Sequence edits to a minibinder directed at a clostridial NAD(FAD)-dependent dehydrogenase

A protein surface that mixes nonpolar, polar and charged groups poses a double problem: a binder must cover the greasy parts closely while compensating any polar group that it deprives of water. The site considered here was a surface of this kind, on an NAD(FAD)-dependent dehydrogenase from Clostridia.

The target sequence, possibly a single domain of the enzyme, was: MGEARHLTCIVCPKGCSIEALIENGQIKEIKGNKCKRGAEYARMECMDPRRILTTTVRVYGGEAPLTSVKTDKPLPKGKIMDCMKYLNQVRLTAPVAVGDIVVENILDTGVNIIVTKKVDTAC

The starting minibinder, 70 residues long, was: SDGDEEEMIDIYVEFGLDRALEKKPDIDEDKVRKKLRKALREHYEREGEFSYNVFKEFMKYVDKYVDNYS

Computed backbone of the complex, before any changes:
């Protein structure tokens, strides 16, 4: 059974409206793109969507109870919620500094989780 | 910063809209997207975080919204 997926291309300001027809897990047709880069964008978005994940992690002994963290590059969209669930269990100890690696290669994605907010020790 | 919060709002909305469409394919996507985005912004202004627990509560909100959709 085929399905049609509609996208707005973000490669350039034109914002082309693209339709991708997908059958058996494969793209059969891409319409509406004005250039090859728009077609490539649609293919990647349909087959391997990726997003930056930003969330919070618990900090013990800090001036704040949480720090902010993010992925150091786009994470497969299908892994986002599993990564959030994993990070929900992670606990750090103050101090934490911006750029500290919280988790290396999270869930075998090749993506690291880094601190984006400094939290000093509460003493 | 503000950009990171908007990205997480966008991600949650994508998951919520996918869920809504699974349950009721004939919803008005633009209307639902705006509704979900507003709810998430109000939550963030109140709580200041996007955690897995927030995601679970948001998905419950989506289910309830769709069940009462008309």
């Amino acid at each position: 059974m085929g399905e049609a997926r509609h996208l707005t291309c973000i490669v350039c300001p034109k914002g082309c409206s693209i339709e991708a027809l997908i059958e058996n897990g494969q793209i059969k047709e891409i319409k509406g793109n004005k250039c090859k880069r728009g077609a490539e964008y649609a293919r990647m978005e349909c087959m391997d969507p990726r997003r930056i994940l930003t969330t919070t992690v618990r900090v013990y002994g800090g001036e704040a109870p949480l720090t902010s963290v993010k992925t150091d590059k786009p994470l497969p969209k299908g892994k986002i919620m599993d990564c959030m669930k994993y990070l929900n269990q992670v606990r750090l100890t103050a101090p934490v500094a911006v750029g500290d690696i919280v988790v290396e290669n999270i869930l075998d994605t090749g993506v690291n989780i880094i601190v984006t907010k400094k939290v000093d020790t509460a003493c | 910063s503000d950009g990171d919060e908007e990205e997480m709002i966008d991600i949650y909305v994508e998951f919520g809209l996918d869920r809504a469409l699974e349950k009721k394919p004939d919803i008005d996507e633009d209307k639902v997207r705006k509704k979900l985005r507003k709810a998430l912004r109000e939550h963030y202004e109140r709580e200041g975080e996007f955690s897995y627990n927030v995601f679970k509560e948001f998905m419950k909100y989506v289910d309830k919204y769709v069940d009462n959709y008309s």

All structures and binding outcomes were predicted in silico, the outcomes from a model's scoring of the interface, and none was measured. Each design was made from, and compared with, the best one so far, called the parent. Edits always refer to binder residues.

Design 1, Y12->V + E49->K, was inferior to the starting sequence by the score. It removed an aromatic ring from helix 1 and reversed a charge in a loop. Neither binder could be placed reliably on the target, so no contact explained the difference.

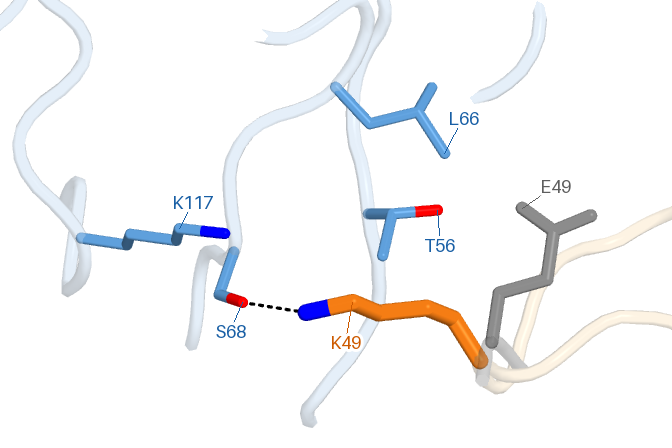
E49->K is shown with target T56, L66, S68 and K117, the old side chain in gray, the new one in orange and the target residues in blue. Each close-up shows one of several predicted models, with close polar atoms joined by dashes; the description keeps to bonds found in a majority of the models.

With D18->R + E49->R, in design 2, computed binding went down. Acidic residues in helix 1 and the loop both became basic. Added positive charge may have been unwelcome near the target's lysines and arginines, but the binding geometry was too uncertain to confirm this.

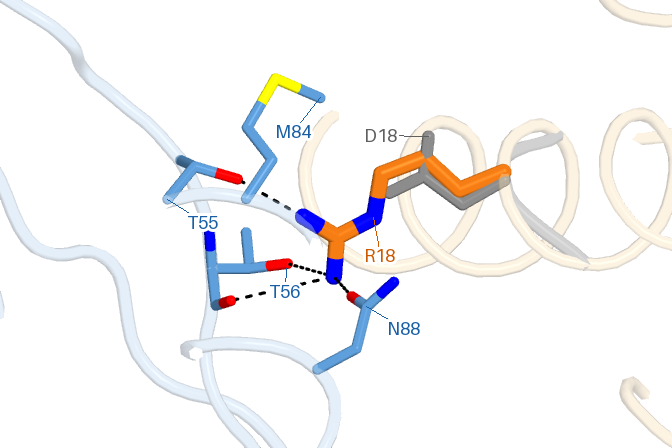
D18->R is shown with target T55, T56, M84 and N88, the old binder superimposed on the new pose.

Design 3, F15->N + F55->W, was predicted to destabilize the complex. Helix 1 exchanged a phenyl ring for a small amide, and helix 3 received a larger ring. The binder's position remained unresolved, and the two effects could not be separated.

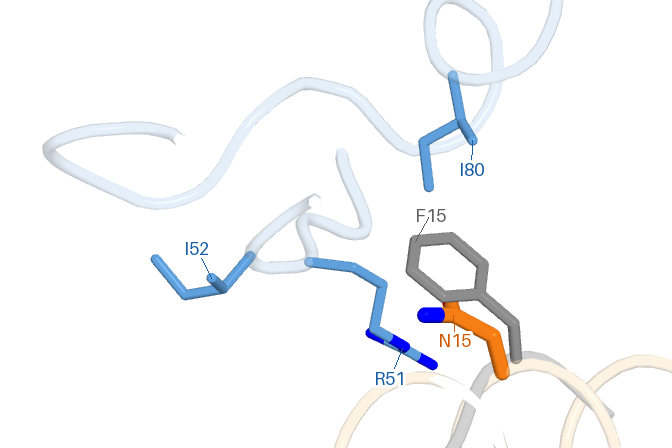
F15->N is shown with target R51, I52 and I80, the old binder overlaid on the new pose.

Design 4 carried Y52->I alone and was inferior by the score. A branched aliphatic side chain thus appeared a poorer choice than tyrosine at this helix 3 position, although there were no dependable contacts to show why.

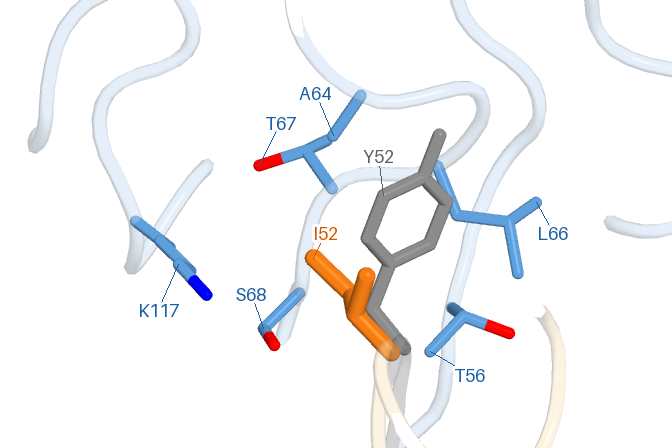
Y52->I is shown with target T56, L66, S68 and nearby residues, the old binder superimposed on the new pose.

In design 5, F15->M, computed binding went down. Methionine kept this helix 1 position nonpolar, which suggested that the shape of the ring mattered as well as its hydrophobicity. The placement was again uncertain, and the starting sequence remained the parent.

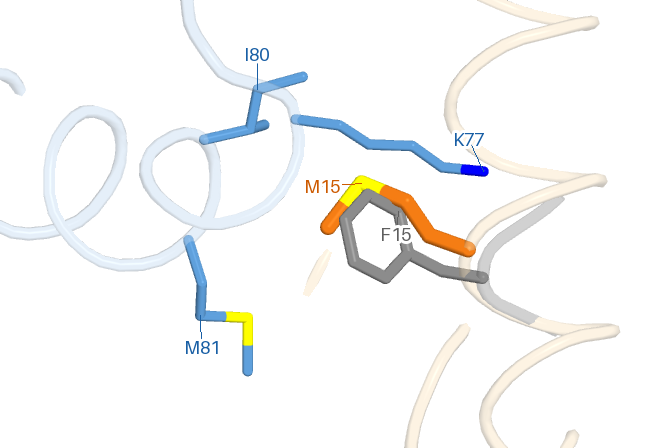
F15->M is shown with target K77, I80 and M81.

Design 6, E49->V + S51->N, was predicted to stabilize the complex and became the parent. The binder now had a defined position, with loop residue V49 grazing target T56 and L66, and N51 lying at the edge of target T55, T56 and M84. Replacing a carboxylate with a nonpolar group beside a leucine was chemically reasonable, but such light contacts explained little, and neither edit was tested alone.

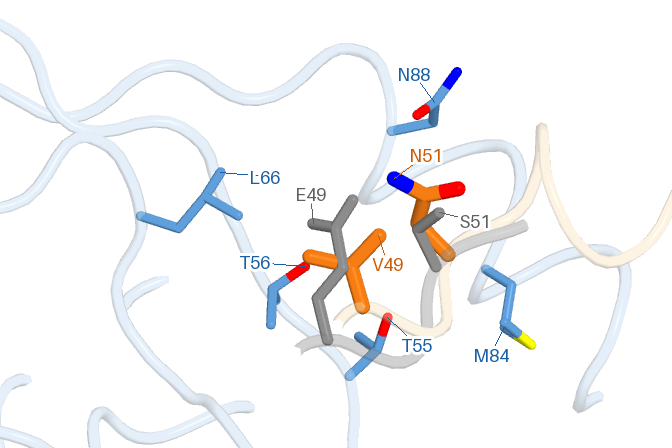
E49->V + S51->N is shown with target T55, T56, L66, M84 and N88.

Design 7, F15->Y + Y52->E, was far inferior by the score. In the parent, binder F15 rested on target K77 and M81, and binder Y52 on target M84, K85 and N88, all along one helical surface. After the edits no reliable pose was found. A hydroxyl and a carboxylate would plausibly be costly to bury against these methionines.

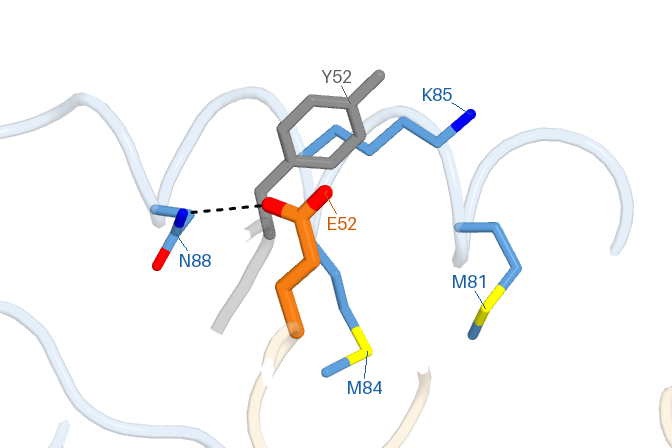
Y52->E is shown with target M81, M84, K85 and N88.

For design 8, E7->M + F50->Y, computed binding went down. Binder E7 had only brushed target I52, while the backbone of binder F50 had formed a hydrogen bond with target T55. The edited binder lost its defined placement, which these contacts did not explain, since tyrosine offers the same backbone groups.

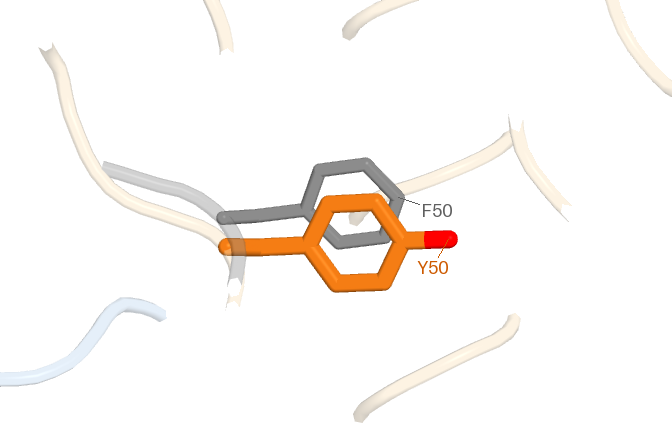
F50->Y is shown with no target residue near enough to be drawn.

Design 9, I11->V + Y12->N, was about level with the parent by the score and was not retained. Binder I11 had lain against target R51 and I80, and Y12 against target M84. In a shifted pose, V11 met target I52 and T54, and N12 just reached T54. Binder D4 and M8 lost packing contacts, while binder D18 and E22 gained salt bridges to target R51 and K77, respectively. The new ion pairs may have offset the lost packing.

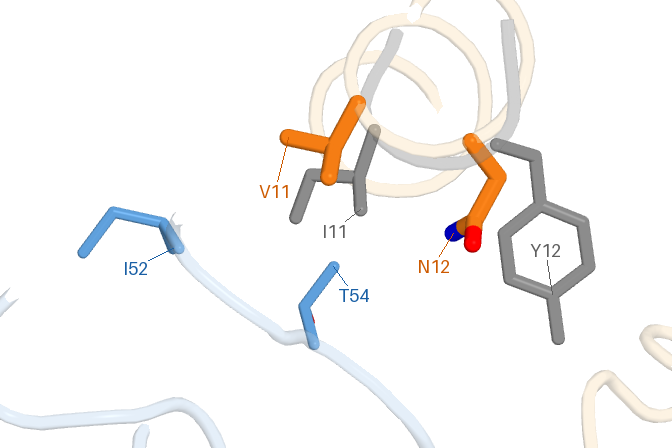
I11->V + Y12->N is shown with target I52 and T54, the old binder overlaid on the new pose.

With E45->K + F55->W, in design 10, computed binding went up, and both edits were carried forward. Binder position 45, in helix 2, had no persistent target contact before or after. W55 lay against target M81 as F55 had, and a hydrogen bond from binder N53 to target N88 disappeared. The larger ring or the altered charge could have been responsible, but the contacts did not decide between them.

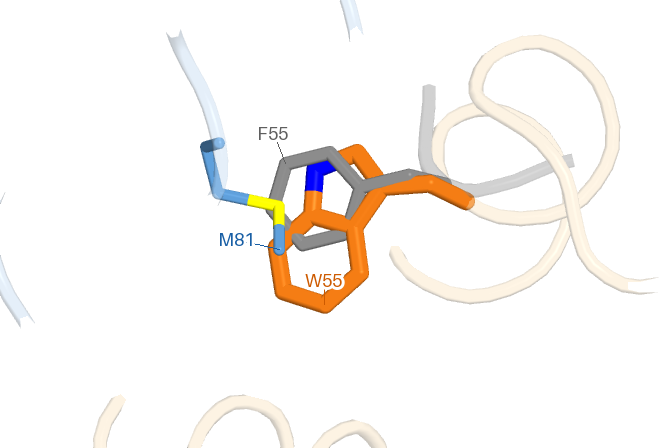
F55->W is shown with target M81.

Design 11, K56->M, left computed binding essentially unchanged, and the parent was kept. Neither side chain at this helix 3 position engaged the target steadily, which was consistent with the result. Binder F15 lost its contact with target M81 at no evident cost.

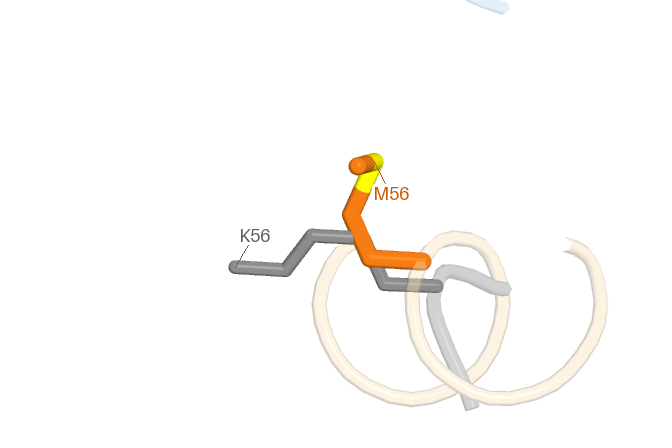
K56->M is shown with no target residue within drawing distance.

Design 12, W55->M, was superior by the score and became the parent. Tryptophan had contacted target M81 alone, whereas methionine reached both M81 and M84, perhaps because a flexible chain fitted them better than a rigid ring. In helix 1, binder D4 gained hydrogen bonds to target S68 and T116, and E7 gained one to target T54, although M8 left target L53. The benefit belonged to this single edit, but part of it may have been indirect.

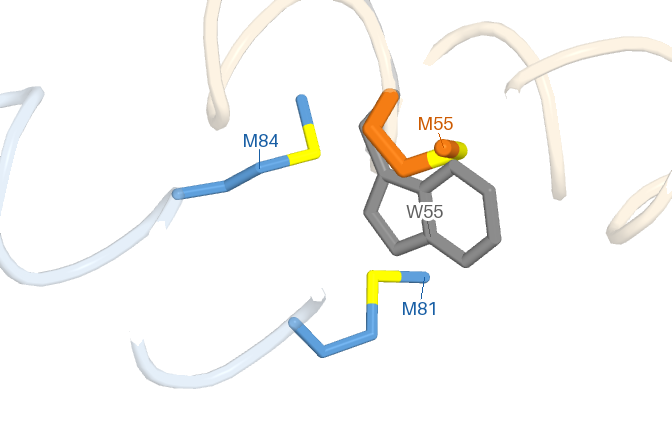
W55->M is shown with target M81 and M84.

Design 13, F15->I + G48->E, was predicted to destabilize the complex severely. Binder F15 had covered target K77, I80 and M81, and loop residue G48 had made glancing contact with target T56 and L66. Afterwards the binder could not be positioned with confidence. Isoleucine may have filled the ring's space poorly, and glutamate may have strained a loop shape that glycine allowed.

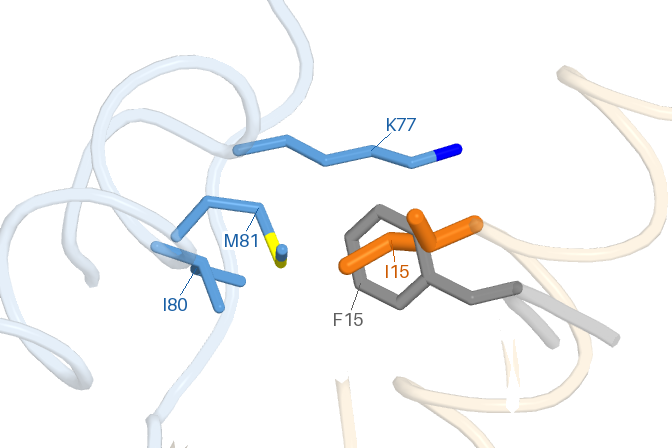
F15->I is shown with target K77, I80 and M81.

In design 14, F50->V + N51->E, computed binding went down sharply. The backbone of binder F50 had been hydrogen-bonded to target T55 and T56, including a main-chain pairing with T56, and N51 had sat loosely beside target T55, T56, M84 and N88. No dependable pose survived. Valine may have changed how the loop presented its backbone, or glutamate may have been ill suited to these uncharged neighbors.

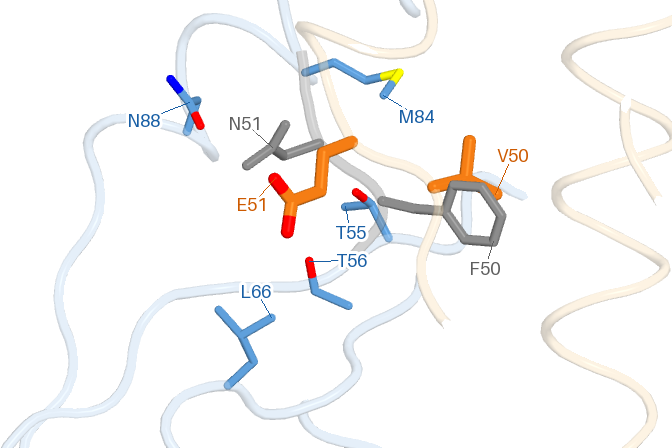
F50->V + N51->E is shown with target T55, T56, L66, M84 and N88.

Design 15, D4->E + E14->D, was inferior by the score. Binder E4 kept the contact with target T54 and the hydrogen bond to T116, but lost both packing and hydrogen bonding with S68. Binder D14 kept the salt bridges to target R51 and K77, but no longer lay against those residues. Nearby, binder M8 left target T56, and I11 traded target R51 for L53. Since charge was conserved, side-chain length probably mattered at one or both edited positions.

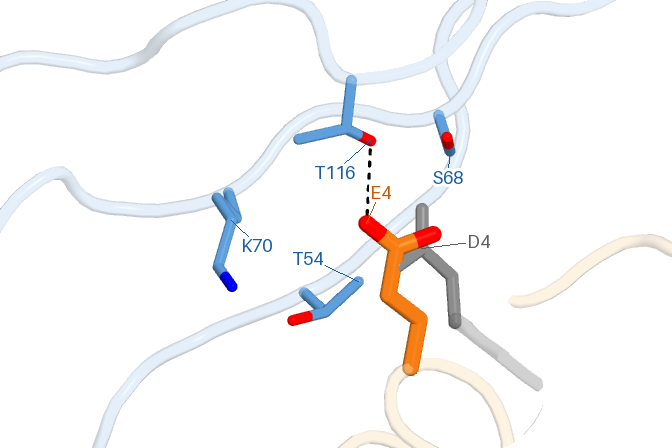
D4->E is shown with target T54, S68, K70 and T116.

Design 16, I11->L + A39->G, was predicted to stabilize the complex and became the parent. Binder L11 preserved the contact with target R51 and added one with L53, while position 39, in helix 2, made no lasting target contact in either form. Leucine branches farther from the backbone than isoleucine and suits a helix well, which offered a plausible explanation, although a contribution from G39 was not excluded.

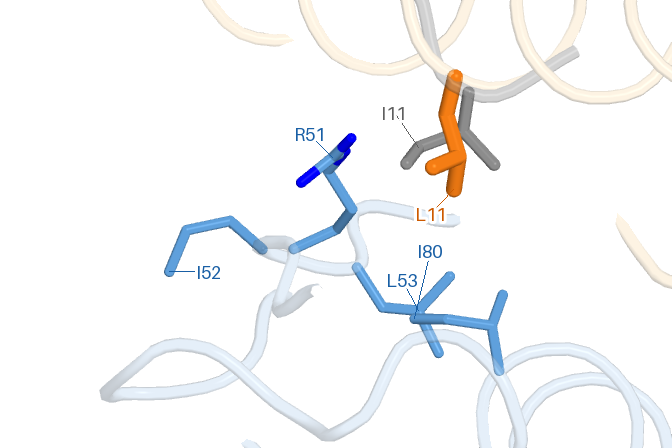
I11->L is shown with target R51, I52, L53 and I80.

With M8->V + Y52->A, in design 17, computed binding went down steeply. Binder M8 had spanned target T54, T55 and T56, whereas V8 reached only T54. Binder A52 still met target M84 and N88, but lost K85. Binder D4 also let go of target T54 and S68, while E7 gained a contact with target I52. Both edits shortened interface side chains, so reduced burial was a likely cause.

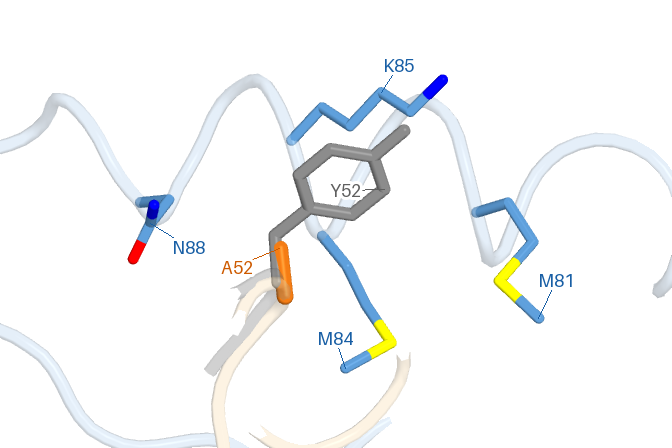
Y52->A is shown with target M81, M84, K85 and N88.

Design 18, M8->S, was roughly equivalent to the parent by the score and was not adopted. Packing across the three target threonines gave way to a hydrogen bond from serine to the backbone of T54. Binder D4 stopped packing against target S68, and a close approach of like charges, binder E14 and target E45, was relieved. These changes may have balanced out. The result hinted that Y52->A had been the costlier edit in design 17, although valine could not have made serine's hydrogen bond.

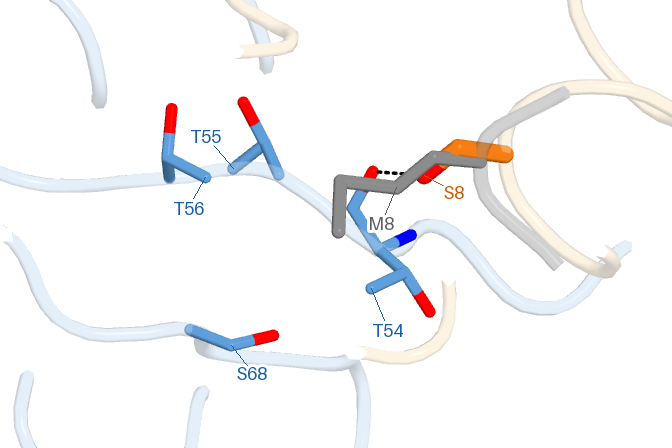
M8->S is shown with target T54, T55, T56 and S68.

Design 19, F50->W + Y52->H, was predicted to destabilize the complex. Binder W50 retained the backbone hydrogen bonds and added packing against target T56, and H52 met target M84, K85 and N88 as tyrosine had. The local contacts therefore did not explain the decline. It may have reflected the smaller, more polar ring at position 52, or the loss of the hydrogen bonds from binder D4 to target S68 and T116.

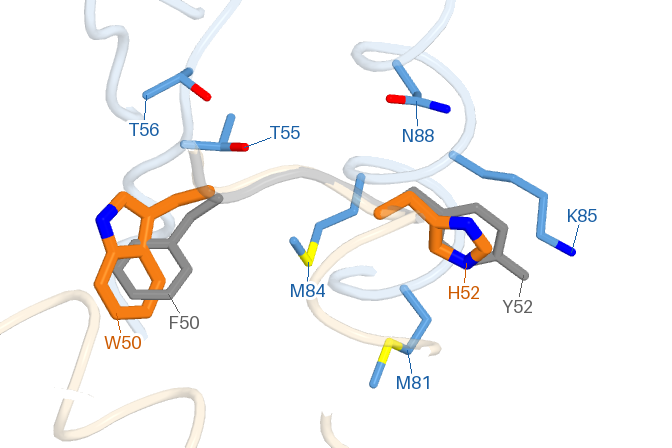
F50->W + Y52->H is shown with target T55, T56, M81, M84, K85 and N88.

Design 16 was the best overall. It was far superior to the starting sequence by the score, and its interface was predicted with confidence. Relative to the start it carried I11->L + A39->G + E45->K + E49->V + S51->N + F55->M.

Its sequence was: SDGDEEEMIDLYVEFGLDRALEKKPDIDEDKVRKKLRKGLREHYKREGVFNYNVMKEFMKYVDKYVDNYS

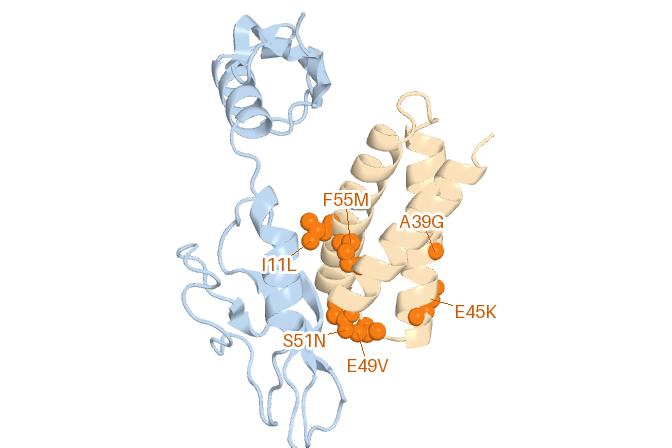
The final complex is shown with the target in pale blue, the binder in pale orange and the side chains that differ from the start as orange spheres.

Against the target's helical surface from K77 to N88, the predictions favored well-fitted, largely nonpolar side chains: binder F15 over target K77, I80 and M81, Y52 over M84, K85 and N88, and M55 against both methionines. Single edits supported phenylalanine over methionine at 15, tyrosine over isoleucine at 52, and methionine over tryptophan at 55. Binder L11 extended the packing to target R51 and L53, and Y12 added to it at M84.

At the target's strands, the favored design relied largely on hydrogen bonds, from the backbone of binder F50 to target T55 and T56, from D4 to S68 and T116, and from E7 to T54. Binder V49, against target L66, and N51 were favored as a pair, and position 8 accepted either methionine packing or a serine hydrogen bond. Elsewhere, acidic binder side chains met the target's basic ones, E14 pairing with R51 and K77 and D18 with K77.

The predictions argued against replacing binder F15 or Y52, since every design that did so was inferior by the score. On the weaker evidence of paired edits, they also disfavored replacing F50, placing glutamate at 48 or 51 or a basic residue at 18 or 49, and altering the lengths of the acidic side chains at 4 and 14.